How can an antibody grip a largely helical surface where leucine, valine and aromatic rings lie among charged side chains? It must cover the greasy groups without stranding charges away from water. That is the problem posed by this site on a type II toxin-antitoxin system RelE/ParE family toxin.

Target sequence: MASIIWTTLAKSDLKEIFKYIARDSLYYGESFVKKIQYETKKLKDFPKMGRIVPEFNDENLREIIFQNYRIIYKIRDEEVAILTIFHLARIIKFIK

Starting antibody Fv: VH: QVQLVESGGGVVQPGRSLRLSCAASGFTFGNYYMHWVRQAPGKGLEWVALIIPAFDATYYADSVKGRFTISRDNSKNTVYLQVNTLRAEDTALYYCARDPPFPDTNTSVTLLYWGQGTLVTVSS VL: QSVLTQPPSVSAAPGQMVTISCSGSSSIFRKYGFSWYQHLPGTAPKLLIYDNNKKPSGIPDRFSGSKSGTSVTLGITGLQTGDEADYYCGTFDNRENTFVFGGGTKLTVL

Co-folded model of the target and the binder:
């Protein structure tokens, strides 16, 4: 079906999320990365399983929500491109 | 049948560098935490460095941070420790070790499989 | 100067029992389980206990581990002359994502 590619930004985002989680638990940080990779691999067979990103009117720009993260991806001809990943919630307080 | 064999030790002057190698066999190499541990003469065990599967992320003891680099080559089933800017206190027997395959614990990091060690002597 | 404190030595006669303690701050005891290692001179270290009280395959029943508060203990019953070795506790420190060993305990079997 479609191939899965990760943009430089998406790879960097996942690495930063890993670093954030790993400050508390190395095992949970690794498990989270594996789960994200597992969820995105489903897009190979089901590229339209995510919802259309509500901020844009583009049928090919979609998202999966996983454990309070938005995984933004775009459907292209023979591929699904993972564009970026970021947290749903706002950082409310300055973290020193 | 898990085997770890260290090599690359030797006698070097302070300020010089060595690359230690750990050849691994009997397991799927890239899926495991790999560690370096050392023991200076007359001293106890000191953990040195770790590389993990996620992003090949690396972690170091404060005593070696900035001077040592752990890396791996999955095609050769080999972990490396690049030891730079060597000091007399880096003289030690260096062991390579692998984490356990204990799926019943996600709150334990342990060192189940060990190599025989390779000796690094830093002397002027 | 390890953050994990062990007695420097213990001794007992063959057939007797000995315990080796390992203690530290509450922070290092909070997140990860402790492991115990036997180090015979001229050999590689050997994992005896993981996750405070669990044993890998091949470790005799006479070795045991326990945790209470900010202390873990290795117990050895039925001491044999081959048990004469250095013993280390160890754990993962999640604050820096580093592993730490205790200073080690020399067991002498008299």
């Amino acid at each position: 079906m479609a191939s899965i590619i990760w943009t430089t930004l998406a790879k960097s985002d996942l690495k930063e999320i890993f670093k954030y989680i790993a400050r508390d638990s190395l095992y949970y940080g690794e498990s989270f990365v594996k789960k994200i990779q597992y969820e995105t691999k489903k897009l190979k067979d089901f590229p339209k399983m995510g919802r259309i990103v509500p901020e844009f009117n583009d049928e090919n720009l979609r998202e999966i929500i996983f454990q309070n993260y938005r995984i933004i991806y775009k459907i292209r001809d023979e591929e699904v491109a993972i564009l970026t990943i970021f947290h749903l919630a706002r950082i409310i307080k300055f973290i020193k | 049948q898990v085997q770890l064999v260290e090599s690359g030790g030797g006698v070097v002057q302070p300020g010089r560098s060595l690359r230690l190698s750990c050849a691994a066999s009997g397991f799927t190499f890239g899926n495991y935490y790999m560690h370096w541990v050392r023991q200076a003469p007359g001293k106890g065990l000191e953990w040195v460095a770790l590389i993990i599967p996620a992003f090949d992320a690396t972690y170091y003891a404060d005593s070696v941070k900035g001077r040592f680099t752990i890396s791996r080559d999955n095609s050769k089933n080999t972990v490396y420790l690049q030891v730079n800017t060597l000091r007399a206190e880096d003289t030690a027997l260096y062991y390579c070790a692998r984490d356990p395959p204990f799926p019943d614990t996600n709150t334990s990091v342990t060192l189940l499989y060990w190599g025989q060690g390779t000796l690094v002597t830093v002397s002027s | 100067q390890s953050v994990l404190t062990q007695p420097p030595s213990v001794s007992a006669a063959p057939g007797q029992m000995v315990t080796i303690s390992c203690s530290g701050s509450s922070s290092i005891f909070r997140k990860y389980g402790f492991s115990w290692y036997q180090h015979l001179p001229g050999t590689a270290p050997k994992l005896l206990i993981y996750d405070n009280n669990k044993k890998p395959s091949g470790i005799p029943d006479r070795f045991s581990g326990s945790k209470s508060g900010t202390s873990v203990t290795l117990g050895i019953t039925g001491l044999q002359t081959g048990d004469e070795a250095d013993y280390y506790c160890g754990t993962f420190d999640n604050r820096e994502n580093t592993f730490v060993f205790g200073g080690g305990t020399k067991l002498t079997v008299l």

Every structure and binding effect here is computed, and none is measured. Numbering runs sequentially along each chain, without an antibody numbering scheme. Each variant is built on and compared with the best design so far, and only improvements are carried forward.

## Heavy-chain A54L

Problem: In CDR-H2, heavy-chain Ala54 rests against target Phe18 and hydrogen-bonds through its backbone to target Glu30. What does a larger hydrophobic side chain do?

Solution: The prediction is about level. Leucine contacts target Phe18, Glu30 and Val33, but the hydrogen bond is absent, so gain and loss may cancel.

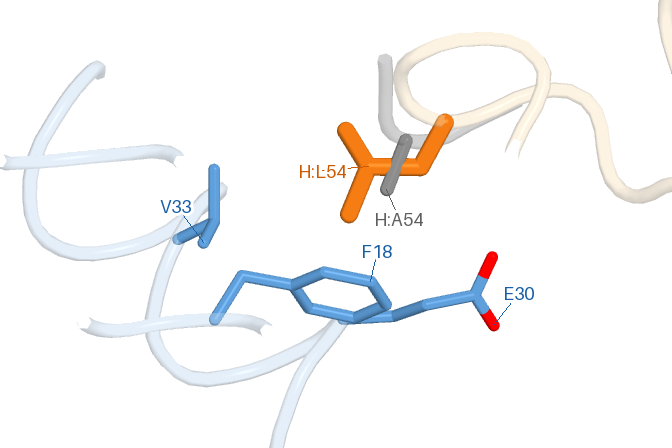
Heavy-chain A54L, with the old side chain gray, the new one orange, and target Phe18, Glu30 and Val33 blue. The close-ups each come from a single predicted structure, whose polar contacts are dashed; the text follows the consensus of the predictions, so the two can differ.

## Heavy-chain T105L

Problem: Heavy-chain Thr105, in CDR-H3, grazes target Tyr27. How does leucine compare?

Solution: Predicted binding hardly moves. Leucine finds no lasting contact, so its greasy surface probably goes unused.

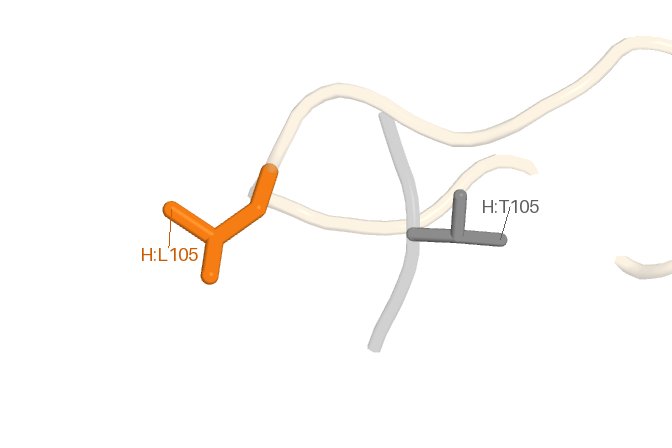
Heavy-chain T105L, with the old binder laid onto the new pose.

## Heavy-chain Y33F

Problem: Heavy-chain Tyr33, in CDR-H1, lies against target Leu26 and Glu30 and hydrogen-bonds to the latter. What happens without its hydroxyl?

Solution: The variant comes out far ahead in the prediction and becomes the best design so far. Phenylalanine loses the bond, keeps both neighbours and adds target Tyr27. Heavy-chain Asn31 gains a backbone hydrogen bond to target Lys34, while heavy-chain Pro53 and Ala54 meet target Glu30 and Val33, respectively. Removing the hydroxyl may let both loops settle closer.

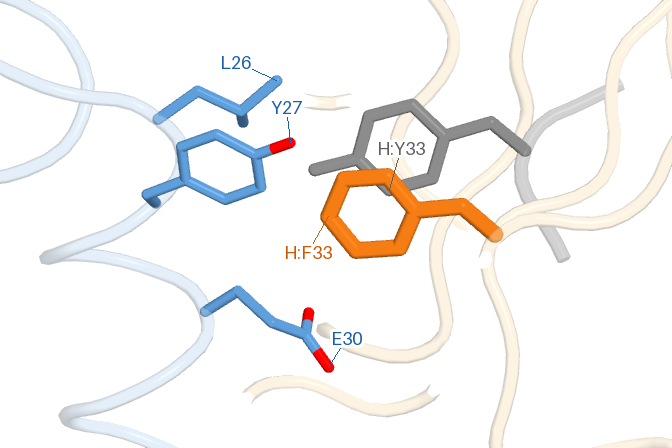
Heavy-chain Y33F with target Leu26, Tyr27 and Glu30.

## Heavy-chain S108Q

Problem: Heavy-chain Ser108, in CDR-H3, brushes target Tyr27. Does glutamine's longer reach matter?

Solution: The two designs roughly tie in the prediction. Glutamine holds no steady target contact here and presumably faces water.

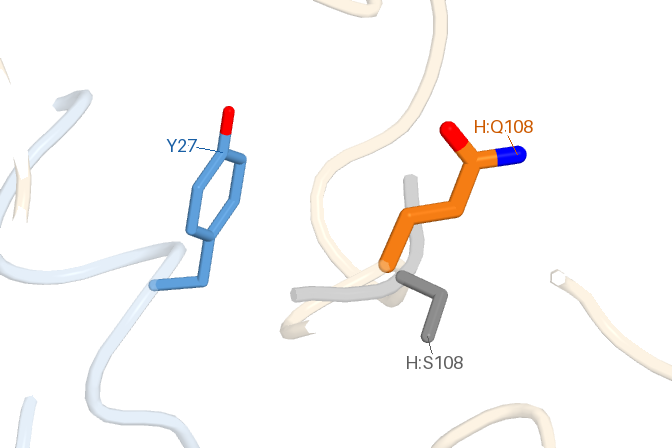
Heavy-chain S108Q with target Tyr27.

## Heavy-chain F102Y

Problem: Heavy-chain Phe102, in CDR-H3, has no consistent target partner in this design. What does adding a hydroxyl do?

Solution: Little changes in the prediction. Tyrosine is equally unattached, suggesting that its hydroxyl finds nothing to hold.

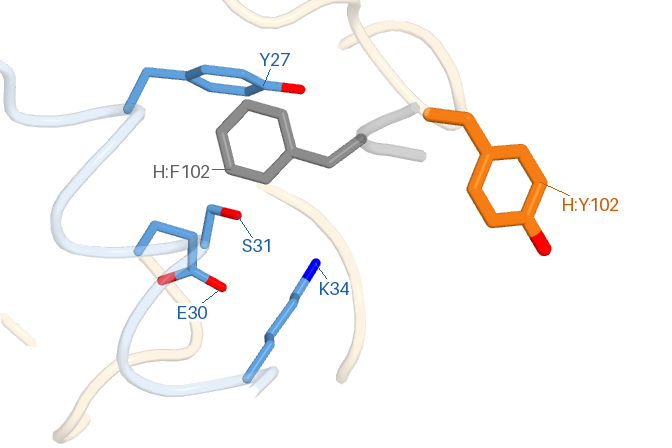
Heavy-chain F102Y with target Tyr27, Glu30, Ser31 and Lys34.

## Heavy-chain A54L with Phe33

Problem: Heavy-chain Ala54 now touches target Phe18, Glu30 and Val33, retaining its backbone bond to Glu30. How does leucine fare in this setting?

Solution: It falls far behind in the prediction, and the complex cannot be modelled reliably. The closer fit inferred for heavy-chain Phe33 may leave no room for bulk that the starting design tolerates.

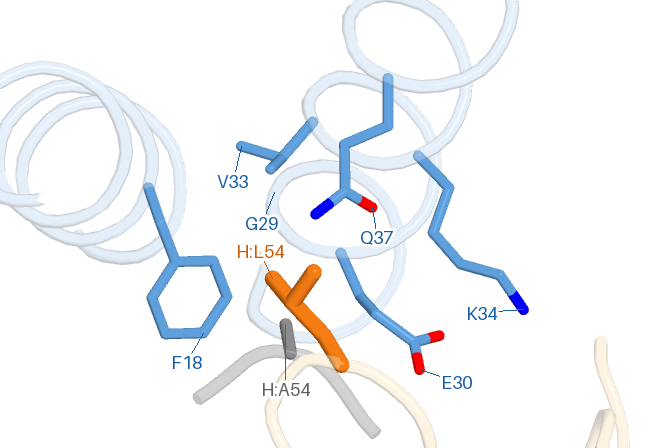
Heavy-chain A54L with target residues including Phe18, Glu30 and Val33.

## Heavy-chain V109W

Problem: Heavy-chain Val109, in CDR-H3, leans on target Tyr27. What follows from installing tryptophan's broad ring?

Solution: The computed result is essentially a draw. Tryptophan covers target Leu26 and Tyr27, and light-chain Lys31 hydrogen-bonds to the backbone of target Asp24. However, light-chain Tyr32 leaves target Tyr27, perhaps offsetting those gains.

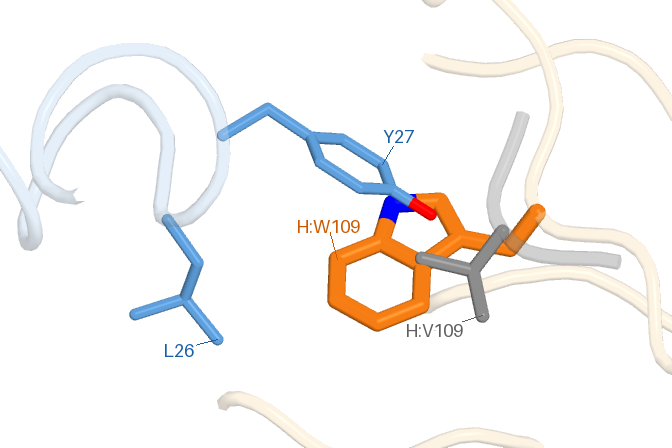
Heavy-chain V109W with target Leu26 and Tyr27, the old binder laid onto the new pose.

## Light-chain N97Q

Problem: Light-chain Asn97, in CDR-L3, now only skims target Ala22 and Leu26. What if its amide extends one carbon farther?

Solution: This variant comes out ahead in the prediction and is the new best design so far. Glutamine lightly touches target Ala22 and Arg23, while light-chain Tyr32 loses contact with target Tyr27. These contacts do not explain the gain.

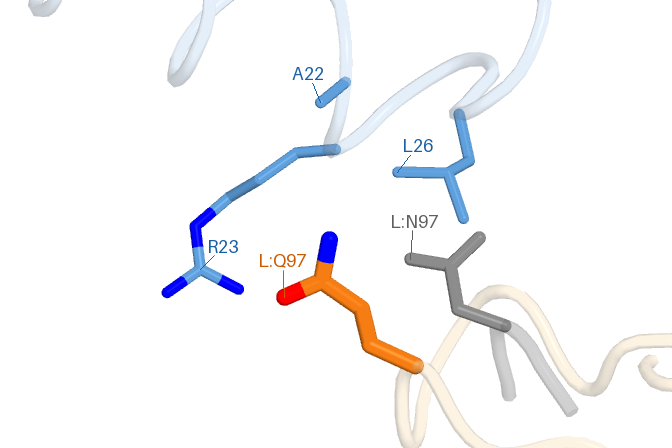
Light-chain N97Q with target Ala22, Arg23 and Leu26.

## Heavy-chain P53K

Problem: Heavy-chain Pro53, in CDR-H2, sits against target Glu30. How does a positive lysine fare beside that acid?

Solution: The prediction puts it behind. Lysine makes a backbone hydrogen bond to target Glu30 but no salt bridge, and light-chain Lys31 bonds to the backbone of target Asp24. Meanwhile, heavy-chain Asn31 and Asp99 lose hydrogen bonds to target Lys34 and Tyr27, respectively, and heavy-chain Ala54 leaves target Val33. Proline's rigidity probably supports this wider arrangement.

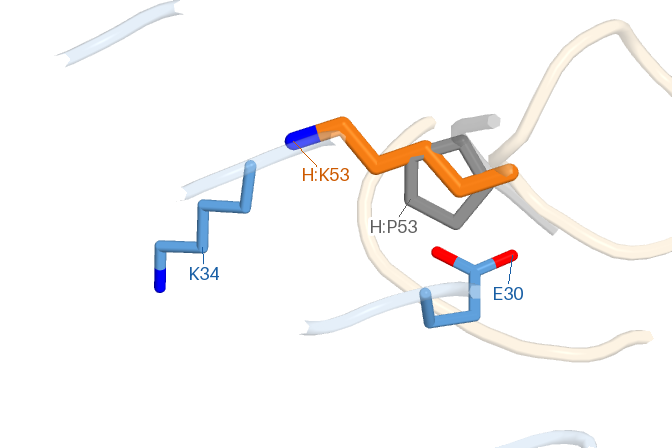
Heavy-chain P53K with target Glu30 and Lys34.

## Heavy-chain F33Y

Problem: Heavy-chain Phe33 contacts target Leu26, Tyr27 and Glu30. With light-chain Gln97 present, what does restoring the hydroxyl do?

Solution: Tyrosine comes out behind in the prediction. It keeps target Leu26 and Glu30 but loses Tyr27, without recovering its original hydrogen bond. The heavy-chain Asn31 and Asp99 bonds disappear, as does the contact between heavy-chain Ala54 and target Val33. The hydroxyl again seems to hinder close seating.

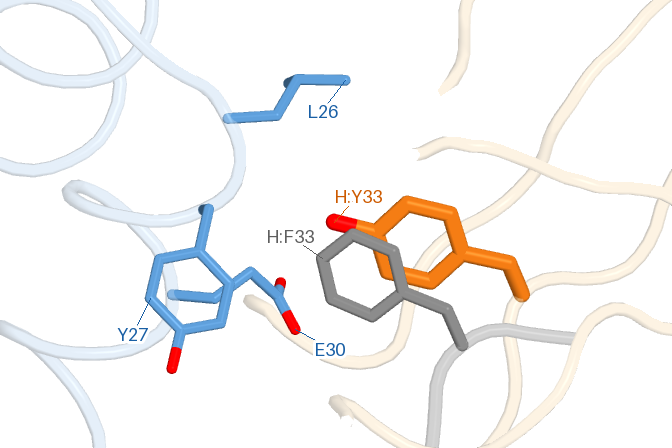
Heavy-chain F33Y with target Leu26, Tyr27 and Glu30.

## Heavy-chain F55Q

Problem: Heavy-chain Phe55, in CDR-H2, lies among target Leu14, Lys15, Phe18 and Val33. What does polar glutamine make of these neighbours?

Solution: Predicted binding drops far behind, with no dependable placement of the antibody. Glutamine's flexible amide probably cannot replace a flat ring on this mostly hydrophobic patch.

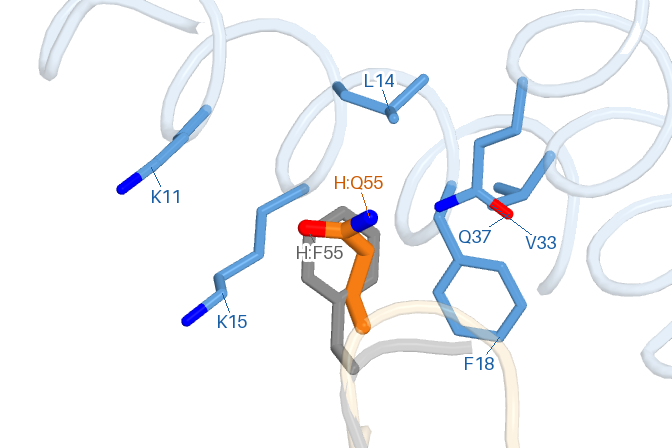
Heavy-chain F55Q with target residues including Leu14, Lys15, Phe18 and Val33.

## Heavy-chain A54K

Problem: Heavy-chain Ala54 touches acidic Glu30 as well as Phe18 and Val33 on the target. Does lysine suit that mixture?

Solution: The mutation lands far behind in the prediction, leaving the bound structure uncertain. Since leucine also fares badly once heavy-chain Phe33 is present, crowding is the likely cause, possibly compounded by burying a charge.

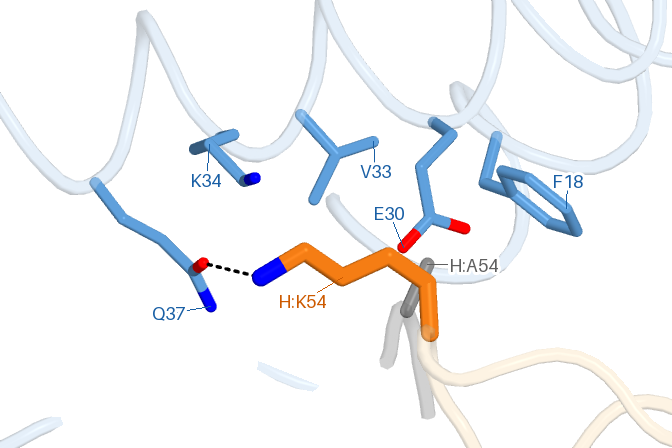
Heavy-chain A54K with target residues including Phe18, Glu30 and Val33.

## Heavy-chain L50W

Problem: Heavy-chain Leu50, in CDR-H2, just reaches target Leu26. What comes of enlarging it to tryptophan?

Solution: The variant comes out far behind in the prediction, and no trustworthy binding geometry emerges. The ring may crowd neighbouring antibody residues, since faint target contact need not mean empty space.

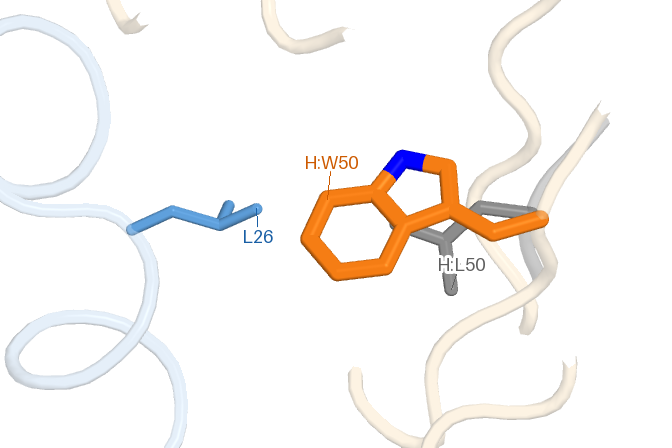
Heavy-chain L50W with target Leu26.

## Heavy-chain S108Q with light-chain Gln97

Problem: Heavy-chain Ser108 still brushes target Tyr27. How does glutamine compare now that the light chain has changed?

Solution: It moves ahead in the prediction, giving a new best design so far. Glutamine also only grazes target Tyr27, so the contacts leave the gain unexplained. The earlier tie suggests that the effect may depend on light-chain Gln97.

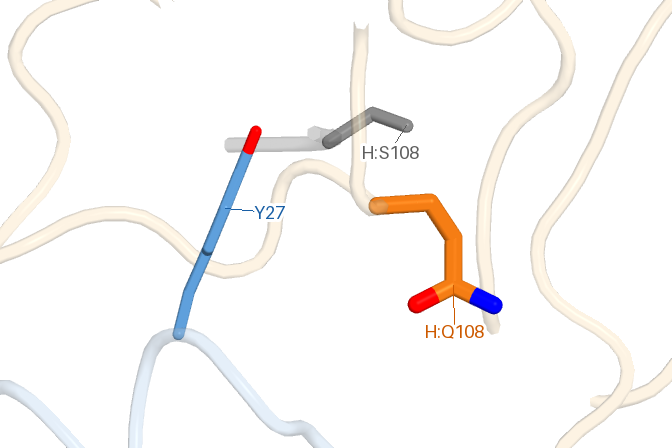
Heavy-chain S108Q beside target Tyr27.

## Heavy-chain P100I

Problem: Heavy-chain Pro100, in CDR-H3, makes glancing contact with target Tyr27. What happens when isoleucine frees its backbone?

Solution: This design falls behind in the prediction. Isoleucine forms a backbone hydrogen bond to target Tyr27, and light-chain Asn94 bonds to the backbone of target Arg23. But heavy-chain Phe102, which by now rests on target Tyr27 and Glu30, loses both. Proline may shape the loop to present that ring.

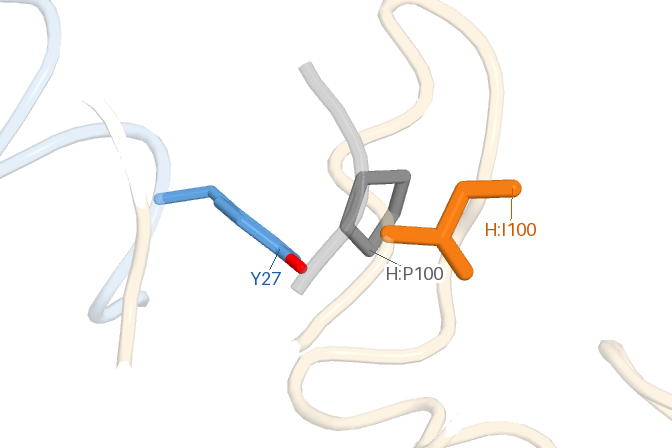
Heavy-chain P100I with target Tyr27.

## What this target wants

The overall best design combines heavy-chain Y33F/S108Q with light-chain N97Q. It comes out far ahead of the start in the prediction, with moderate confidence in its modelled interface.

Final sequence: VH: QVQLVESGGGVVQPGRSLRLSCAASGFTFGNYFMHWVRQAPGKGLEWVALIIPAFDATYYADSVKGRFTISRDNSKNTVYLQVNTLRAEDTALYYCARDPPFPDTNTQVTLLYWGQGTLVTVSS VL: QSVLTQPPSVSAAPGQMVTISCSGSSSIFRKYGFSWYQHLPGTAPKLLIYDNNKKPSGIPDRFSGSKSGTSVTLGITGLQTGDEADYYCGTFDNREQTFVFGGGTKLTVL

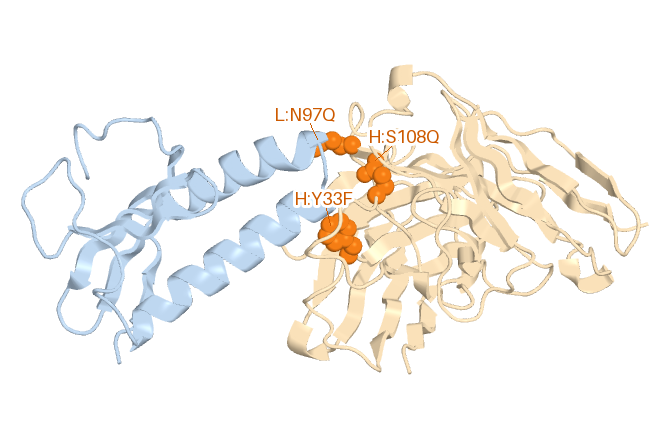
The final complex, with the target pale blue, the binder pale orange and the mutated side chains as orange spheres.

The predictions favor hydrophobic cover for two target patches. Heavy-chain Ile52, a small Ala54 and an aromatic Phe55 meet the region around target Phe18. Heavy-chain Phe33 and Tyr59 and light-chain Phe92 surround target Leu26, while heavy-chain Phe33 and Phe102 cover adjacent target Tyr27. Heavy-chain Asn31 and Asp99 add hydrogen bonds.

They also favor prolines at heavy-chain 53 and 100, and glutamine at light-chain 97, joined by another at heavy-chain 108. They disfavor a hydroxyl on heavy-chain Phe33 and, with that phenylalanine in place, bulk at heavy-chain 54, tryptophan at heavy-chain 50 and polar glutamine at heavy-chain 55.